Q: What is the target, and what kind of site does it offer?

A: It is an archaeal HEPN domain-containing protein, possibly just one domain of it. The site is a mostly helical surface mixing aromatic, aliphatic and charged side chains. All structures and binding outcomes here are computed, and none has been checked by experiment.

Q: Here is the target sequence: MDRIIKEKISADHLLYVSLKYTKTSEVIMNLLLRWAIMIEYGFETMLKHAKKKKMIKSIPVSPKPMMDLIRETFKDEKVIIETLDLYEMFRRIETLKKESEGEFRKNVALKVNYRGEVIKVNLELLKDYSMKLEKFINYLKQFLSS

And here is the starting design, a 65-residue minibinder: QEEFLRFFKRFFGDKLEPFLEEEKEYLGNEDIVRDLYQIINSQARKEGISPTFEEFKEILEELAQ

Here is the predicted structure of the unmutated complex.
């Protein structure tokens, strides 16, 4: 949990302070990457606990099998499935086709081409992502206590 | 250093003081200060200014007092 909370603190600062004062799409990019790291630590911790509880036999070392195992093991948990979908996009953000919009302005955004759709990552969408990840962290805390 | 300080003041303009006031509580968090460095240094380099992390940190701490 300590590593996950550390990344959450850094991500919250990027979202609520750095983006506010710099208004750059670079902050948006860094935030999505920071969230990918946070989620990855969360998944690793979750699978370690799941193995301890004998819900799974082994922990994969590579991302694709790890995500497949989480999706299968937690298939009935909407929060986990939503977090997997976010993680899939966030971890690929550096290689996706993308374009900045509104640099140094209130409407700053990163337009990302993902699965044939253009997603406009602006402050409103980032706040929505933040809310979903807060639910993930809350779920993880409860799961680790079980 | 004086060149970076002038850039820093220019970049934030009237928002410099509110920015520094809000950042005060984060100055003890090295990960956050490094995140700030990466973002601000990226913008400074577009004008040919490239402080070291230690120079950035010293200026940030001094201005936030």

How do they meet?

A: Binder F12, P18, F19 and E22 gather around target Y21, while binder E23, Y26, I32 and L36 surround target H13. Binder F11 rests on target T22 and F104, and binder I39 on target T22 and V27. Binder E22, D31 and D35 form salt bridges with target K20, K6 and R34, respectively. This design is the first running best, and each trial mutates whichever binder holds that place.

Q: Should N29Q with Q38R be considered a predicted gain-of-binding variant?

A: No, it is predicted to lose binding. Binder position 29, in a loop, only grazes target I9 with either amide. In helix 3, Q38 brushes target E26, whereas R38 hydrogen-bonds to target N30 but lies near target R34. Repulsion between the arginines may outweigh the new bond, though the two mutations are not separated.

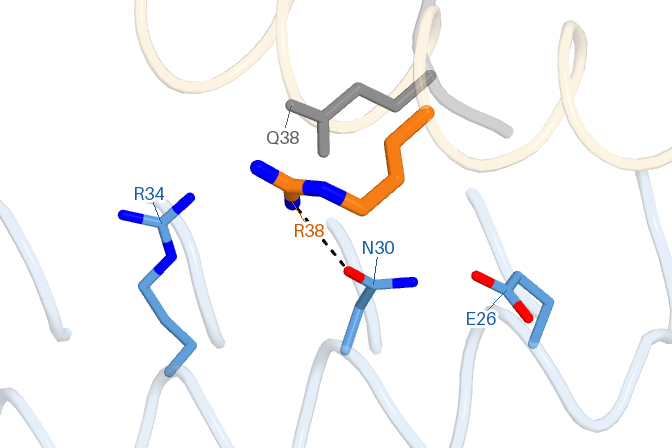
Binder Q38R near target E26, N30 and R34, with the old side chain gray, the new one orange and target residues blue. Here and below, any dashes link polar atoms that lie close in one sampled model; the text counts only contacts that most of the models share.

Q: Judge the E23Y and D31E variant: does predicted binding drop?

A: Yes, it drops sharply, and no reliable bound arrangement emerges. Binder E23, in helix 2, hydrogen-bonds to and packs against target H13, and D31, in helix 3, pairs with target K6. Tyrosine replaces a carboxylate with a bulky ring, while glutamate keeps the charge but lengthens its reach. Either could upset the fit.

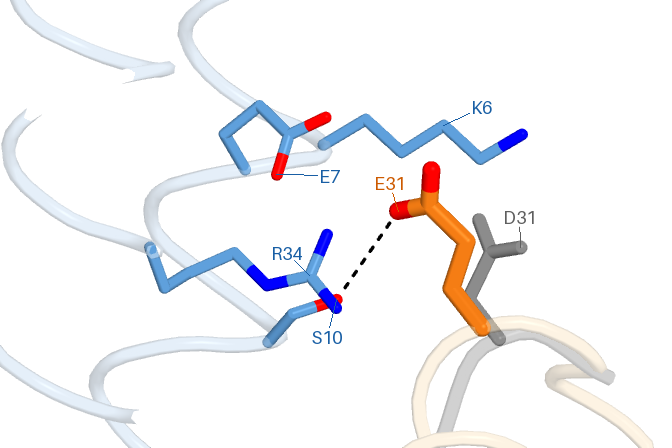
Binder D31E with target K6, E7, S10 and R34.

Q: Say whether F19H with L36K raises predicted binding.

A: It doesn't; it lowers it greatly, leaving the binder's placement uncertain. Binder F19, in helix 2, lies against target Y21, and L36, in helix 3, against target H13. Both mutations put polar groups where hydrophobic ones were packed, which probably makes these surfaces costlier to bury.

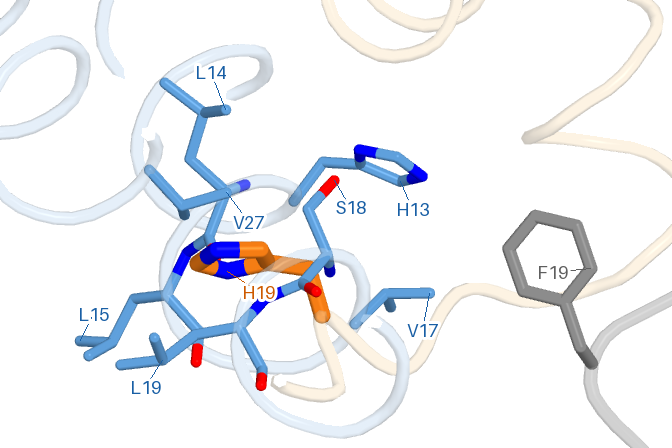
Binder F19H, overlaid on the earlier pose, with target H13, L14, L15, V17, S18, L19 and V27.

Q: Is E23V expected to gain binding?

A: No, it is expected to lose a great deal, with no dependable docking. Valine cannot make the hydrogen bond from binder E23 to target H13, and it is shorter and less suited to a helix. This mutation stands alone, so the glutamate itself appears important.

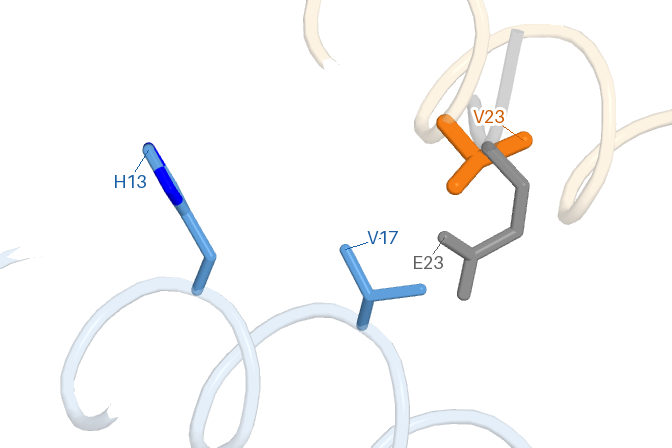
Binder E23V with target H13 and V17.

Q: Judge F19H by itself: does modelled binding drop?

A: Yes, it drops steeply, and the complex is again uncertain. The mutation is therefore damaging even without L36K. Histidine keeps a ring at binder position 19, but a smaller, more polar one, suggesting that aromaticity alone is not enough beside target Y21.

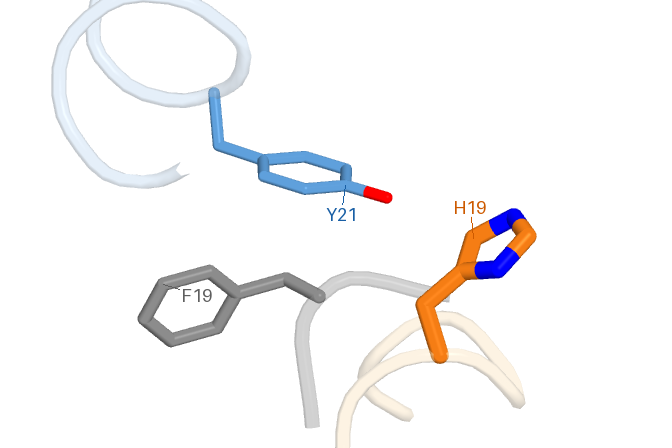
Binder F19H, overlaid on the earlier pose, beside target Y21.

Q: Say whether F11Y with E23H raises computed binding.

A: It doesn't; computed binding falls far, with no trustworthy pose. Binder F11, in helix 1, packs against target T22 and F104, where an added hydroxyl might be hard to accommodate. Histidine at binder position 23 can hydrogen-bond, but lacks the charge and reach that glutamate offers target H13. Their separate effects are unknown.

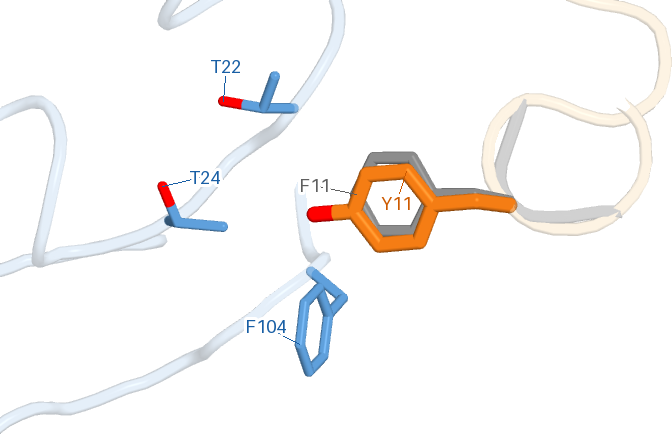
Binder F11Y, overlaid on the earlier pose, with target T22, T24 and F104.

Q: Should F12I with L16F be considered a gain-of-binding variant in the predictions?

A: Yes, it gains a large amount of predicted binding and becomes the running best, so both mutations carry forward. In helix 1, binder F12 packs on target Y21, while I12 only skims target Y21 and T22. Position 16, in helix 2, has no consistent target contact before or after. Binder P18 and L36 lose their packing on target Y21 and H13, respectively, but binder K15 also leaves the vicinity of target K23.

Easing that repulsion may help, as may repacking within the binder. The contacts do not fully explain so large a gain, and neither mutation can take sole credit.

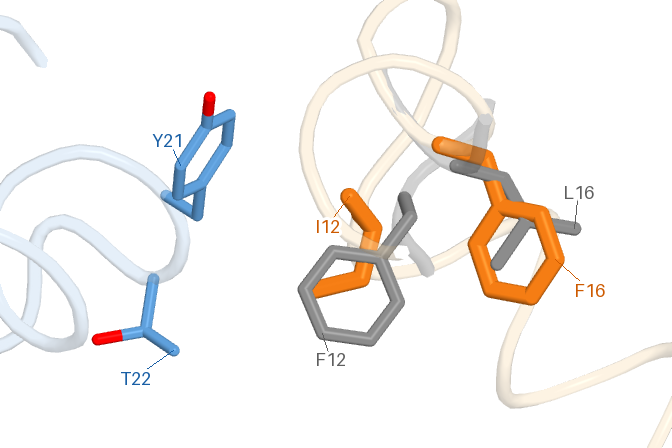
Binder F12I and L16F with target Y21 and T22.

Q: Judge the E23A and I39M variant: does predicted binding drop?

A: Yes, it drops far below the new running best, and the binder finds no convincing position. Alanine removes the group that bonds to target H13. Binder I39, in helix 3, now packs against target T22, E26 and V27, and the longer, flexible methionine may fit there less snugly. Losing E23 could be enough, so methionine's own effect stays open.

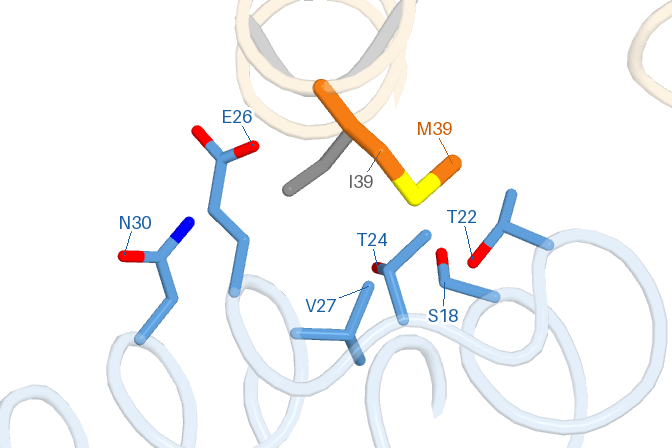
Binder I39M, overlaid on the earlier pose, with target S18, T22, T24, E26, V27 and N30.

Q: Say whether F19W with D35E raises modelled binding.

A: It doesn't; it lowers it heavily, with no settled pose. Tryptophan enlarges the binder ring that meets target Y21, and glutamate lengthens the helix 3 side chain paired with target R34. Both keep their chemical class, so size or geometry is the likely problem at one position or both.

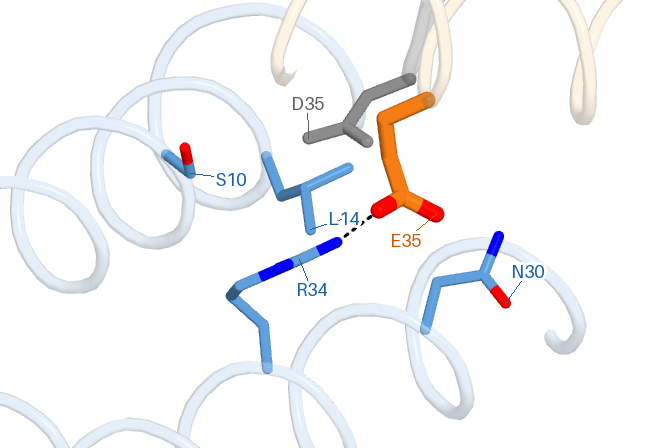
Binder D35E with target S10, L14, N30 and R34.

Q: Is I32Y predicted to be a gain-of-binding variant?

A: No, it suffers a large predicted loss, and its docking becomes unreliable. Binder I32, in helix 3, packs against target H13. Tyrosine is much longer and has a polar tip, so it plausibly crowds a space that suits a compact aliphatic group.

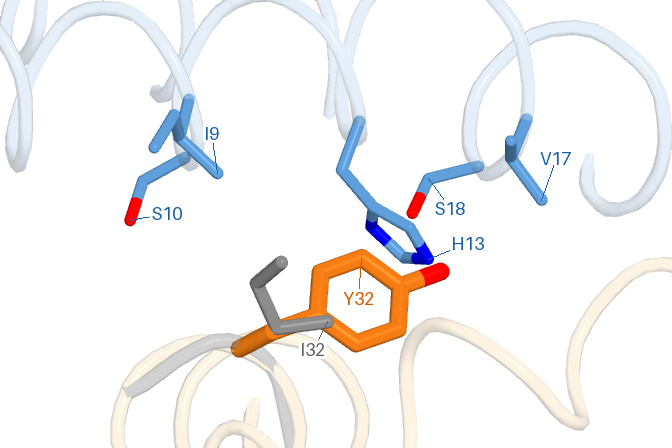
Binder I32Y, overlaid on the earlier pose, with target I9, S10, H13, V17 and S18.

Q: Judge the I12L and I59M variant: does computed binding drop?

A: Yes, it drops substantially, even though binder L12 packs on target Y21 where I12 makes only light contact. Position 59, in helix 4, has no steady contact with the target as either residue. Binder K15 returns to the neighborhood of target K23, and binder I39 loses its packing on target E26. The renewed repulsion may contribute, and closer contact at position 12 is evidently no guarantee of improvement.

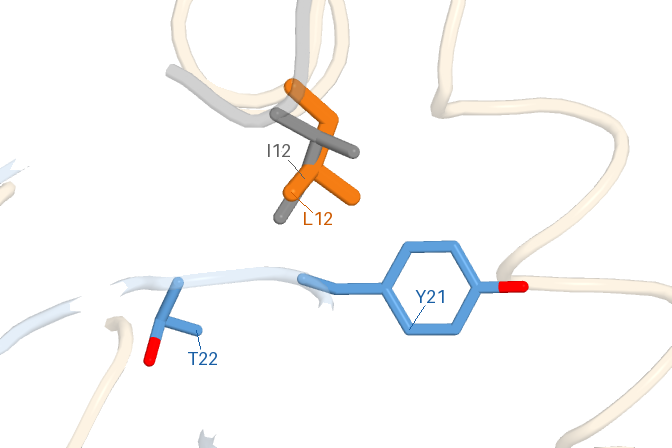
Binder I12L with target Y21 and T22.

Q: Say whether F11L with Q38R raises predicted binding.

A: It doesn't; it lowers it. Binder L11 still reaches target F104 but gives up the contact F11 has with target T22. Binder R38 replaces a glancing contact with target E26 and again sits near target R34, this time without the hydrogen bond. Binder I39 also slips off target E26. Thinner packing and like charges are both plausible causes.

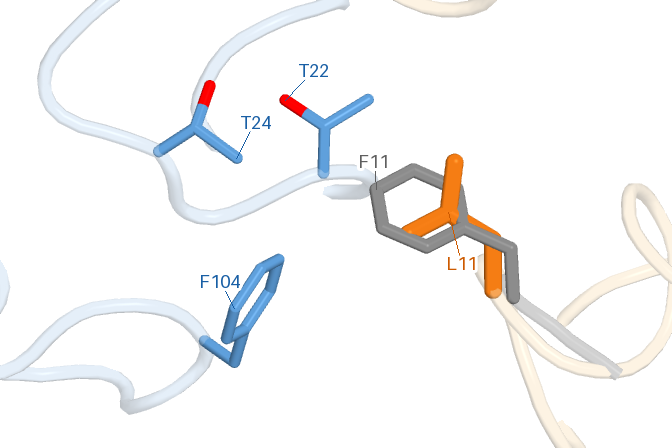
Binder F11L with target T22, T24 and F104.

Q: Should E23L be expected to gain binding?

A: No, the expected loss is large, with no credible bound pose. Leucine favors helices and is closer to glutamate in size than valine is, yet it fares poorly too. That points to the missing polar interaction with target H13 as the shared problem.

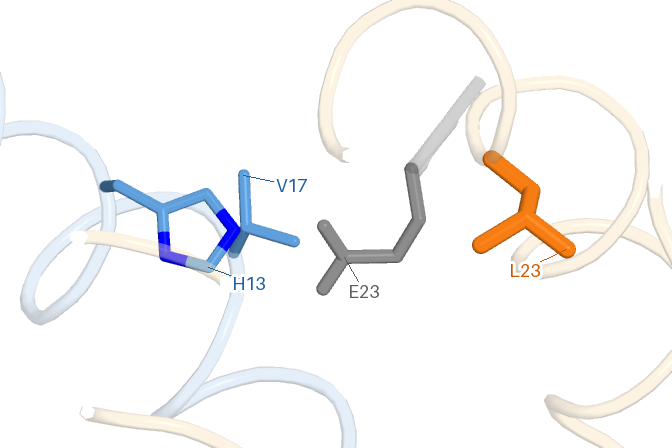
Binder E23L, overlaid on the earlier pose, with target H13 and V17.

Q: Judge the E23P and Y26E variant: does modelled binding drop?

A: Yes, it drops severely, and the binder cannot be placed with confidence. Both helix 2 residues originally contact target H13. Proline removes the hydrogen-bonding side chain and tends to distort helices, while Y26E removes an aromatic packing surface. The new carboxylate at position 26 does not rescue this variant.

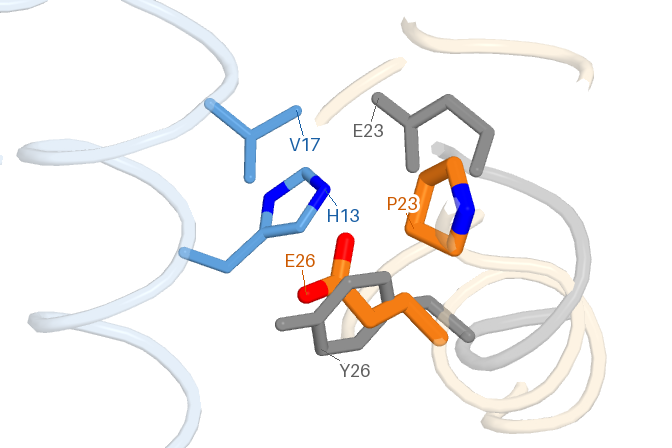
Binder Y26E and E23P with target H13 and V17.

Q: Say whether I12L alone raises computed binding.

A: It doesn't; it lowers it by a wide margin, so I59M is not needed for the earlier loss. Binder L12 grazes target Y21 and loses the light touch on target T22. Binder L36 regains target H13, but I39 again loses target E26 and K15 again approaches target K23.

That lysine pairing appears with phenylalanine or leucine at position 12, and not with isoleucine. Isoleucine's branching near the backbone may therefore help position the neighboring loop. F16 is still present, so it cannot sustain the earlier gain with leucine at 12.

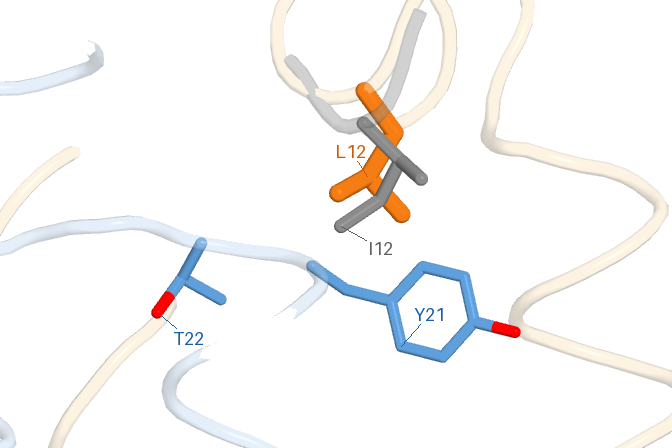
Binder I12L with target Y21 and T22.

Q: Should F11K be considered a predicted gain-of-binding variant?

A: No, it is predicted to lose much of its binding, and no clear pose remains. Lysine puts a flexible, charged chain where binder F11 covers target T22 and F104. Leucine at least retains a bound arrangement, which suggests this patch needs a hydrophobic partner.

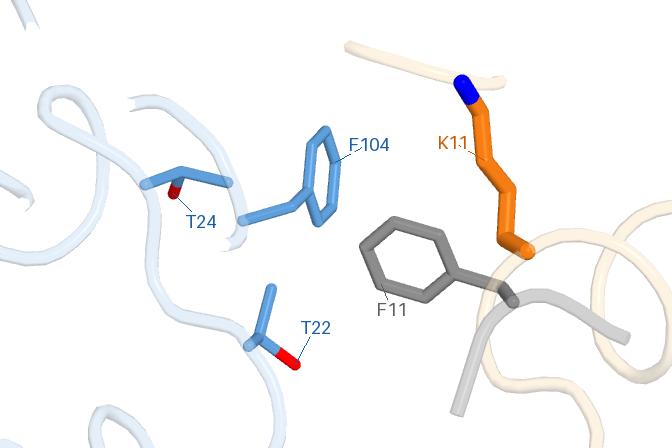
Binder F11K with target T22, T24 and F104.

Q: Judge the L36T variant: does predicted binding drop?

A: No, it climbs, and this becomes the running best. Binder L36, in helix 3, has no steady target contact at this stage, and T36 only brushes target H13. More changes elsewhere: binder P18 packs on target Y21, F19 on target V17 and I32 on target I9. Binder E23 stops packing on target H13 but keeps its hydrogen bond. The smaller side chain may let helices 2 and 3 settle against the target.

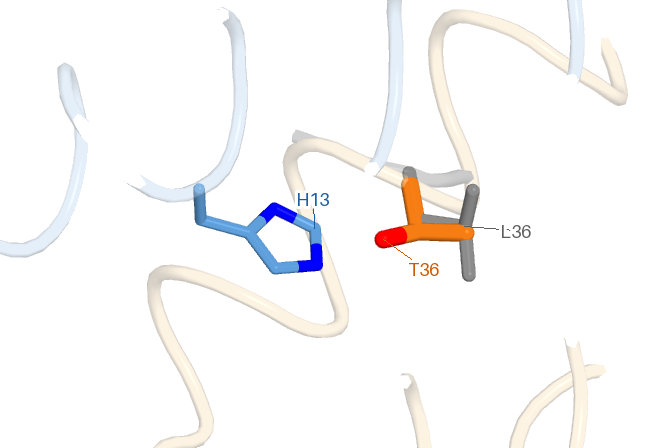
Binder L36T beside target H13.

Q: Which design is best overall?

A: The one carrying F12I, L16F and L36T. Its interface is modelled with confidence, and its predicted binding is far better than the starting design's.

Its sequence is: QEEFLRFFKRFIGDKFEPFLEEEKEYLGNEDIVRDTYQIINSQARKEGISPTFEEFKEILEELAQ

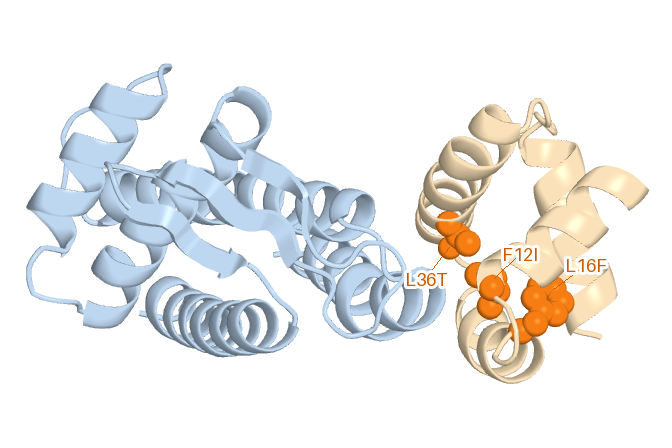
The whole final complex, with the target pale blue, the binder pale orange and side chains that differ from the start as orange spheres.

Q: What does this target want from a binder?

A: The predictions favor close packing around target H13 and Y21. At H13, that means binder E23 for the hydrogen bond, flanked by aromatic Y26 and compact I32. At Y21 and neighboring V17, it means binder F19 and E22, with K15 and P18 also against Y21. Binder F11 covers target T22 and F104, and I39 covers target T22 and V27.

The favored design also keeps acidic binder E22, D31 and D35 opposite target K20, K6 and R34, and a hydrogen bond from binder S42 to target E26, although none is tested alone. At the margins, the predictions prefer isoleucine at binder position 12, in the company of F16, and a small threonine at 36. These make little direct contact and probably work by adjusting the fit.

The predictions argue against replacing binder E23, putting a charge at 11 or histidine at 19, enlarging 32 to tyrosine, or using leucine at 12. More tentatively, they discourage placing the binder's positive charges beside target K23 or R34.